# Fitting a minibinder to a bacterial cupin

The surface this binder covers on its target, a bacterial cupin, runs from a helix near the N-terminus into the following loop and across neighbouring strands and loops.

Target sequence: MKVITDELVRHVSGEARMSPRLRMNHNIHPSDESRCHRLLNAIEPDSYIRPHRHLDPEKDEAFIILSGRLGIIHFADDGSVAEVVERSRGNGNLAVDIPHGIYHTALSLESGTVFYEIKAGPYLPLRDEEKATWAPVDNESSVRPYLETLRSLFG

Starting 66-residue minibinder: MRKMTAEEQLERFKKELKSWYEEEYGEPSKEEYKKFAKNTFERVKSYTKLPPELAELIEEFLEELN

Predicted structure:
């Protein structure tokens, strides 16, 4: 039995702040071949997750807030914003279920944001057709203003 | 939780950096990977105060990429 403690949450968040992408996964599942993935995802405000979708019908996801404030965006196929939701323990919005097939991203609205992620395995890298072509490729100069635009949707 | 040594933190930084590059760009060229690594380190330094020992180890790693 593995217990998710406040200490573990703070540790993963600290590691995220020193990581190349300013985010860090901590896997609870034993391997990439596991059929049920459970992980902590610590994500800092400057971290960019390129909008993407999961086309495999088995790849629905659940995100449950553990610390901080998490913004989640659902995009229409053309890149326009279809829905935004904020998850934080302070506002009672604790979790989101993200069905396969929709373009989405998550962003951190405050330092120390950590969420619990549950999804079907095995791990497979994103296919090119799952990446949003209307959004900046990571590490491009257009990322920062795009991320600021997305963040402005949350107040 | 056991505190990681600076050397353990370096190895994780290197692993995450390479994994990220390969996810976005495929197999790295030596020159492009070095530029990517240096730019990444500058962003992390501007974002958070790194432990001095770790920062020194990362600088040494970047010099060795030549």
């Amino acid at each position: 039995m593995k217990v998710i403690t406040d200490e573990l949450v703070r540790h993963v968040s600290g590691e995220a702040r020193m990581s190349p992408r300013l985010r860090m996964n901590h896997n609870i599942h034993p391997s990439d071949e596991s059929r049920c993935h459970r992980l902590l995802n610590a994500i800092e405000p400057d971290s960019y997750i390129r909008p993407h979708r999961h086309l495999d019908p088995e790849k629905d996801e659940a995100f449950i807030i553990l610390s901080g404030r998490l913004g989640i965006i659902h995009f229409a196929d053309d890149g326009s914003v279809a829905e935004v939701v904020e998850r934080s323990r302070g506002n009672g919005n604790l979790a989101v279920d993200i069905p396969h097939g929709i373009y989405h991203t998550a962003l951190s609205l405050e330092s120390g944001t950590v969420f619990y992620e549950i999804k079907a395995g095995p791990y497979l890298p994103l296919r090119d057709e799952e990446k949003a072509t209307w959004a900046p490729v990571d590490n491009e100069s257009s990322v920062r203003p795009y991320l600021e635009t997305l963040r402005s949707l949350f107040g | 939780m056991r505190k990681m040594t600076a050397e353990e933190q370096l190895e994780r930084f290197k692993k995450e950096l390479k994994s990220w590059y390969e996810e976005e760009y495929g197999e790295p060229s030596k020159e492009e990977y070095k530029k990517f690594a240096k730019n990444t380190f500058e962003r992390v330094k501007s974002y958070t105060k790194l432990p001095p020992e770790l920062a020194e180890l990362i600088e040494e790693f970047l010099e060795e990429l030549n």

All structures and outcomes here come from computation, not from experiment. Each variant is made from the incumbent, the best design so far. Residues belong to the binder unless labelled as the target's.

## 1. R43T

Problem: R43, in helix 2, hydrogen-bonds to target N139. Where does R43T stand against the starting design in predicted binding?

Solution: Behind it. Threonine makes no lasting target contact, probably because it is too short to reach.

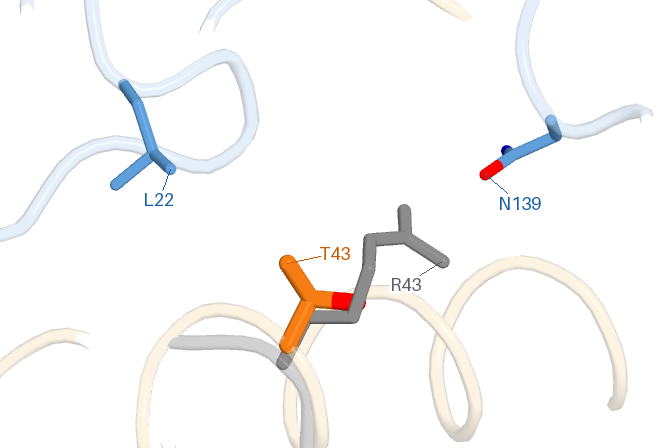
R43T near target L22 and N139, with the old side chain gray, the new one orange and target residues blue. Here and below, any dashes link polar atoms that lie close in one sampled model; the discussion ignores those that don't recur across predictions.

## 2. W20N

Problem: W20, in helix 1, lies against target P20, R21 and D138, hydrogen-bonding to the last. Would I regret ordering W20N?

Solution: Not really; predicted binding is about the same, and the incumbent stays. Asparagine still touches target R21 and bonds to target D138. A new salt bridge from E24 to target R50 may help offset the lost ring.

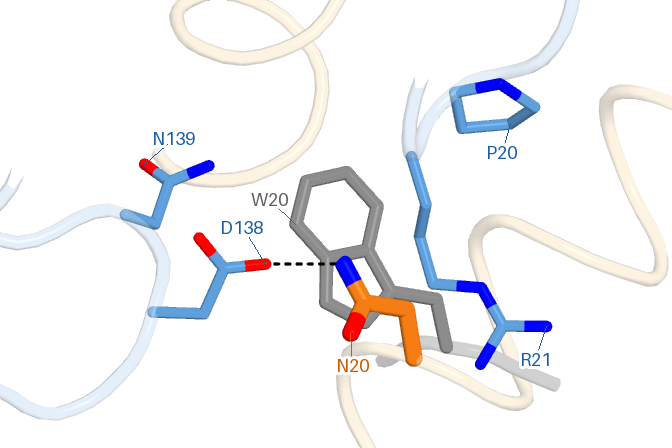
W20N beside target P20, R21, D138 and N139.

## 3. F13Y/S19R

Problem: In helix 1, F13 rests on target P20 and S19 grazes target R21. What does F13Y/S19R do to the modelled strength of the complex?

Solution: Nothing notable, so neither is kept. Tyrosine adds contact with target S19, while arginine only brushes target D32 and Y123. Either aromatic ring seems able to cover the proline.

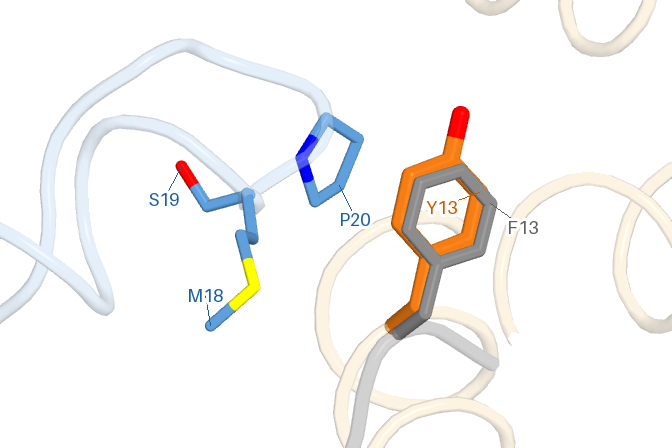
F13Y beside target M18, S19 and P20.

## 4. L17T

Problem: L17, in helix 1, sits against target P20. How does L17T compare with the incumbent in predicted binding?

Solution: It falls far behind. Threonine scarcely reaches the proline, and E16 loses its salt bridge to target R21. The nonpolar proline ring probably needs the longer, greasier leucine.

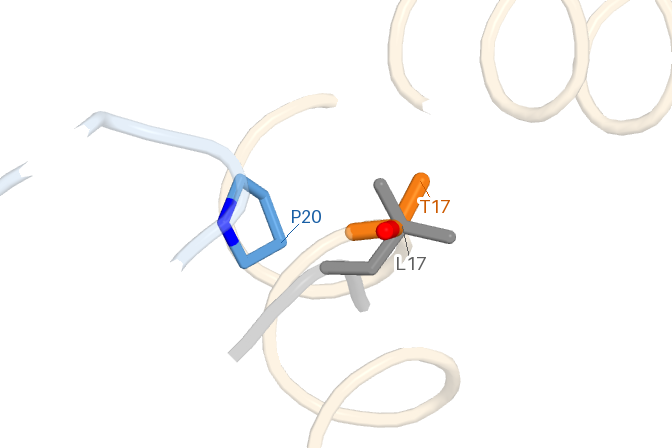
L17T beside target P20.

## 5. F13Y/K49D

Problem: F13 touches target P20, while loop residue K49 has no steady partner on the target. Is F13Y/K49D an order I'd regret?

Solution: Not really; computed binding is essentially unchanged, and the starting design remains. Tyrosine again meets target S19 and P20. Aspartate stays out of contact, which may be why the charge reversal is tolerated.

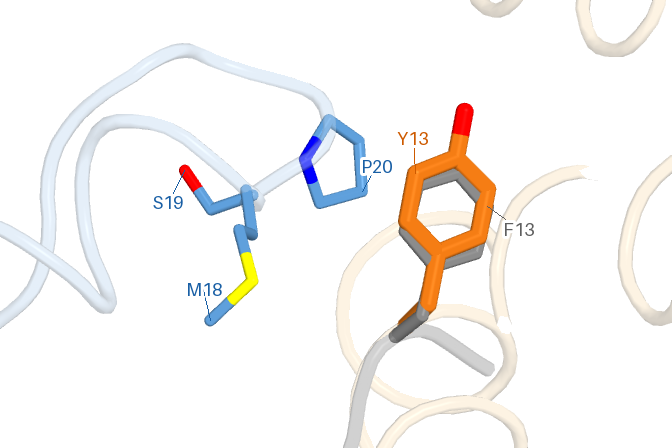
F13Y with target M18, S19 and P20.

## 6. M1L/E24L

Problem: N-terminal M1 lies along target E7, L8 and H11, with a backbone hydrogen bond to that glutamate. E24, in helix 1, presses against target D138. How does M1L/E24L affect the complex's predicted strength?

Solution: It strengthens the complex and becomes the incumbent. Both leucines keep those neighbours, although the backbone bond goes, as does Y25's bond to the backbone of target D138. Relieving repulsion between negative charges at position 24 is a plausible cause, but neither mutation is tested alone.

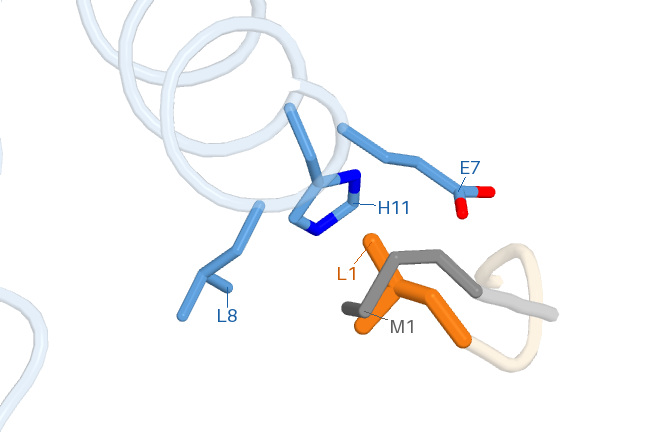
M1L beside target E7, L8 and H11.

## 7. Y47H/L54F

Problem: Y47, in helix 2, touches target R17, L22 and D46 and hydrogen-bonds to target E44. L54, in helix 3, skims target M18. Where does Y47H/L54F stand in predicted binding?

Solution: Ahead of the incumbent, so both mutations carry forward. Histidine hydrogen-bonds to target E44 and D46 and touches target P45, while phenylalanine settles against target M18. The gain could come from polar pairing with the acids, fuller burial of the methionine, or both.

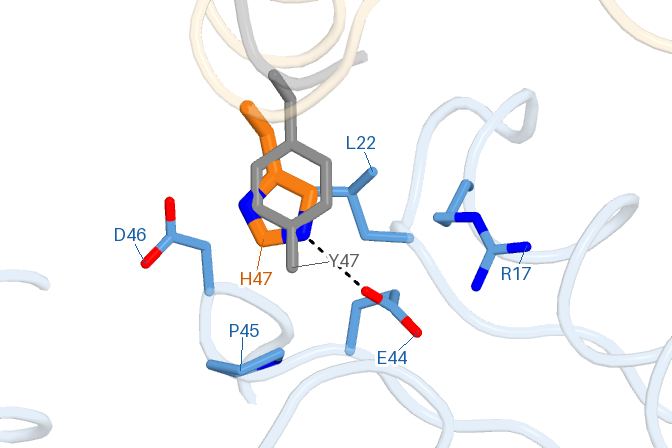
Y47H among target R17, L22, E44, P45 and D46.

## 8. W20Q/E23Q

Problem: W20 spans target P20, R21 and D138, and E23, a helical turn away, forms a salt bridge with target R21. Would I regret ordering W20Q/E23Q?

Solution: Probably; predicted binding gets worse. Q20 touches only target R21, losing the hydrogen bond to target D138, and neutral Q23 cannot form the bridge. W20N preserves both interactions, so their loss may matter more than the ring's.

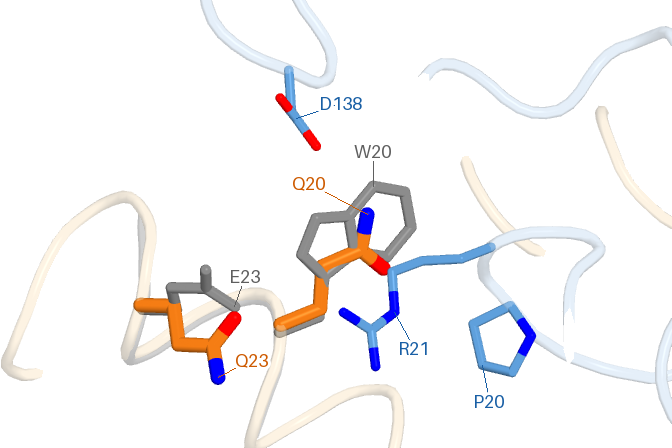
W20Q/E23Q beside target P20, R21 and D138.

## 9. F13K/E23Y

Problem: F13 now covers target S19 and P20, and E23 pairs with target R21. What does F13K/E23Y do to the complex's computed strength?

Solution: It weakens it greatly. No reliable bound arrangement emerges, so new contacts cannot be read. Burying a charge against proline and removing a salt bridge are both possible causes.

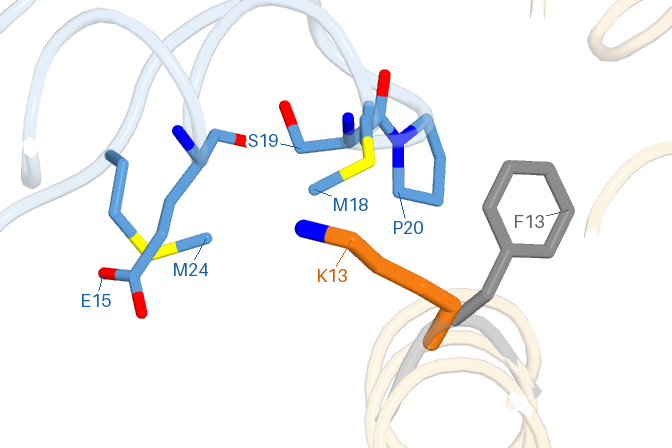
F13K laid onto the incumbent's pose, near target E15, M18, S19, P20 and M24.

## 10. E42A/H47S

Problem: In helix 2, E42 has no lasting target contact, while H47 bonds to target E44 and D46. Where does E42A/H47S place in predicted binding?

Solution: Level with the incumbent, which stays. Alanine makes no contact, and serine retains only target D46, still hydrogen-bonded. New contacts from F13 and V44 to target M18 may compensate.

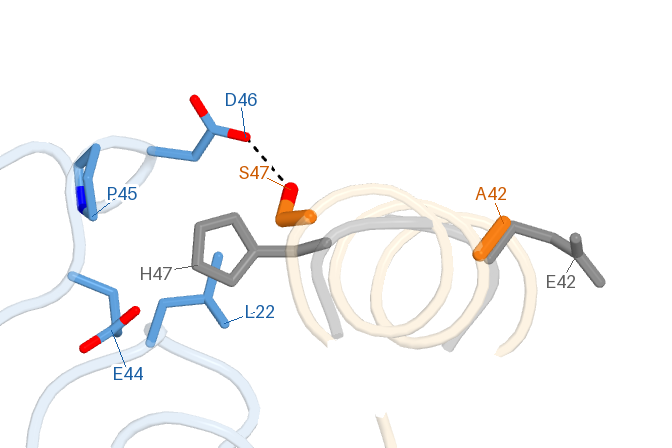
E42A/H47S with target L22, E44, P45 and D46.

## 11. L1V/F36V

Problem: L1 lies along target E7, L8 and H11, and F36, in helix 2, leans on target N139. Is L1V/F36V something I'd regret ordering?

Solution: Probably; binding is expected to worsen. V1 keeps the same partners, but V36 hardly reaches target N139, and Y25 loses its hydrogen bond to that residue. This suggests that bulk at position 36 matters, though the mutations are not separated.

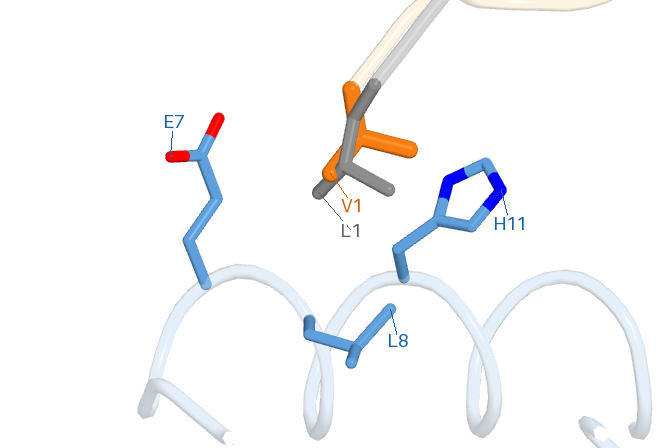
L1V beside target E7, L8 and H11.

## 12. L24Y

Problem: L24 rests against target D138. What does L24Y do to the predicted strength of the complex?

Solution: It weakens it. Tyrosine adds contact with target V137 and a hydrogen bond to target D138, so the contacts do not explain the result.

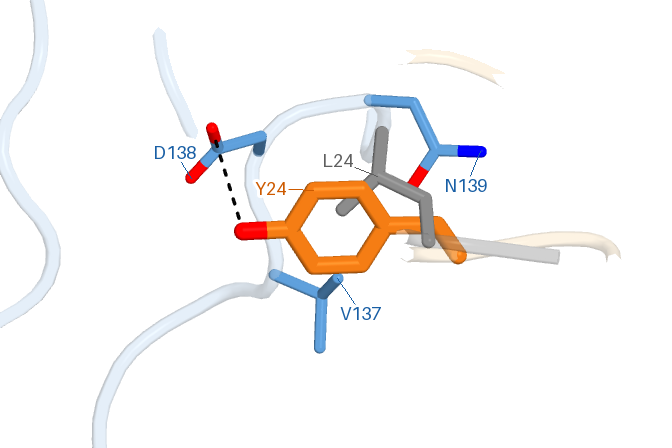
L24Y beside target V137, D138 and N139.

## 13. L17T/L50V

Problem: L17 meets target P20, and loop residue L50 meets target M18. Where does L17T/L50V stand in modelled binding?

Solution: Behind the incumbent. Threonine still touches the proline, but V50 loses the methionine, and V44 shifts from target P20 and L22 to target M18. Shortening these leucines probably loosens the nonpolar fit.

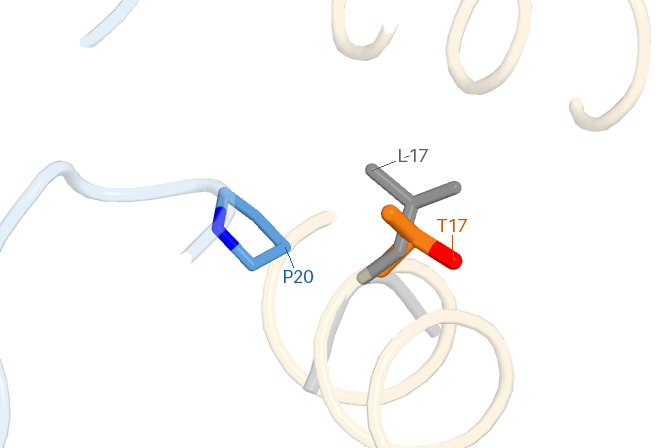
L17T with target P20.

## 14. R43M

Problem: In the incumbent, R43 sits near another positive charge, target R144. Would I regret ordering R43M?

Solution: Not really; predicted binding holds steady, and arginine stays. Methionine removes the repulsion and touches target L22. Given the threonine result, length may matter more than charge here, although the surrounding design differs.

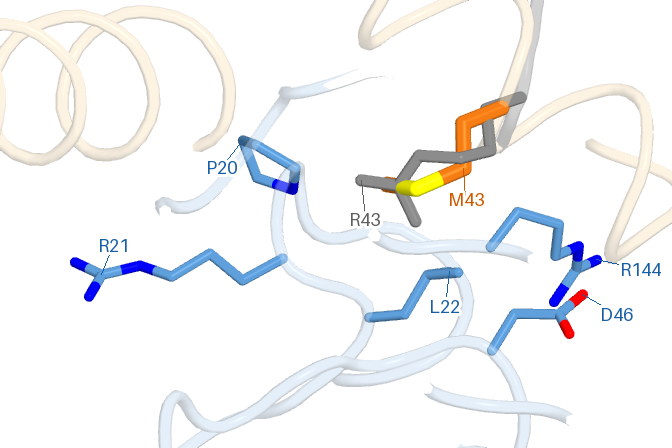
R43M among target P20, R21, L22, D46 and R144.

## 15. R12Y/H47E

Problem: R12, in helix 1, forms a salt bridge with target E15 and touches target M24. H47 bonds to target E44 and D46. How does R12Y/H47E affect the complex's predicted strength?

Solution: It weakens it sharply. Tyrosine keeps only target M24, glutamate lands beside negatively charged target D46, and L1 loses target E7 and H11. Lost attraction and new repulsion may both contribute.

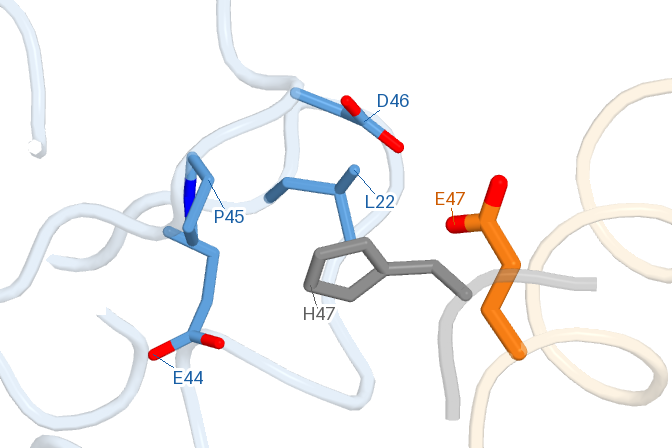
H47E beside target L22, E44, P45 and D46.

## 16. T48S

Problem: T48, in the loop after helix 2, touches target R17. Where does T48S stand in predicted binding?

Solution: Ahead, and it becomes the incumbent. Serine keeps that contact and hydrogen-bonds to the backbone of target R17, while V44 regains target M18. Dropping the methyl group probably lets the hydroxyl approach at a better angle.

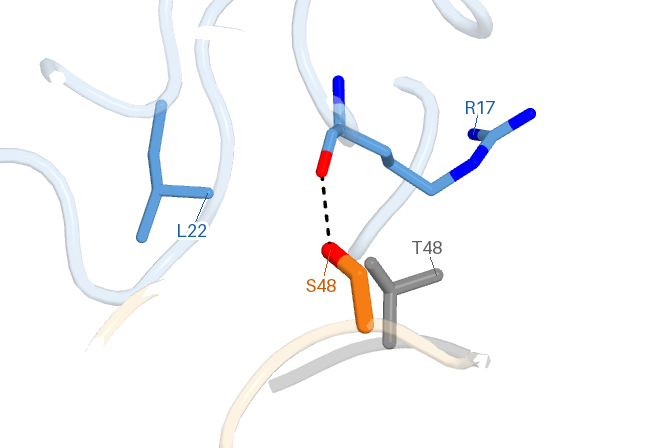
T48S beside target R17 and L22.

## The resulting design

The best design carries M1L/E24L/Y47H/T48S/L54F. It is predicted to bind far better than the start, with a confidently modelled interface.

Final sequence: LRKMTAEEQLERFKKELKSWYEELYGEPSKEEYKKFAKNTFERVKSHSKLPPEFAELIEEFLEELN

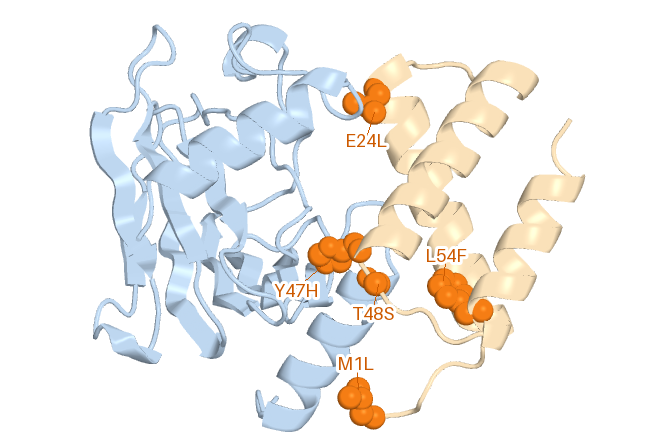
The whole final complex, with the target pale blue, the binder pale orange and the mutated side chains as orange spheres.

## What does this target want from a binder?

The predictions favor nonpolar cover over target M18 and P20: an aromatic ring at binder position 13, leucines at 17 and 50, V44 and F54. The clearest evidence is for L17. At the edges, the best design has leucines at 1 and 24 and a bulky F36.

Around that patch, they favor complementary polar groups: R12 for target E15, E23 for target R21, a hydrogen-bond donor at 20 for target D138, histidine or serine at 47 for target D46, and serine at 48 for the backbone of target R17.

They disfavor threonine at 17 or 43 and tyrosine at 24. Paired mutations also suggest avoiding a charge at 13, smaller side chains at 36 and 50, removal of the salt bridges, and acidic residues facing target D46 or D138.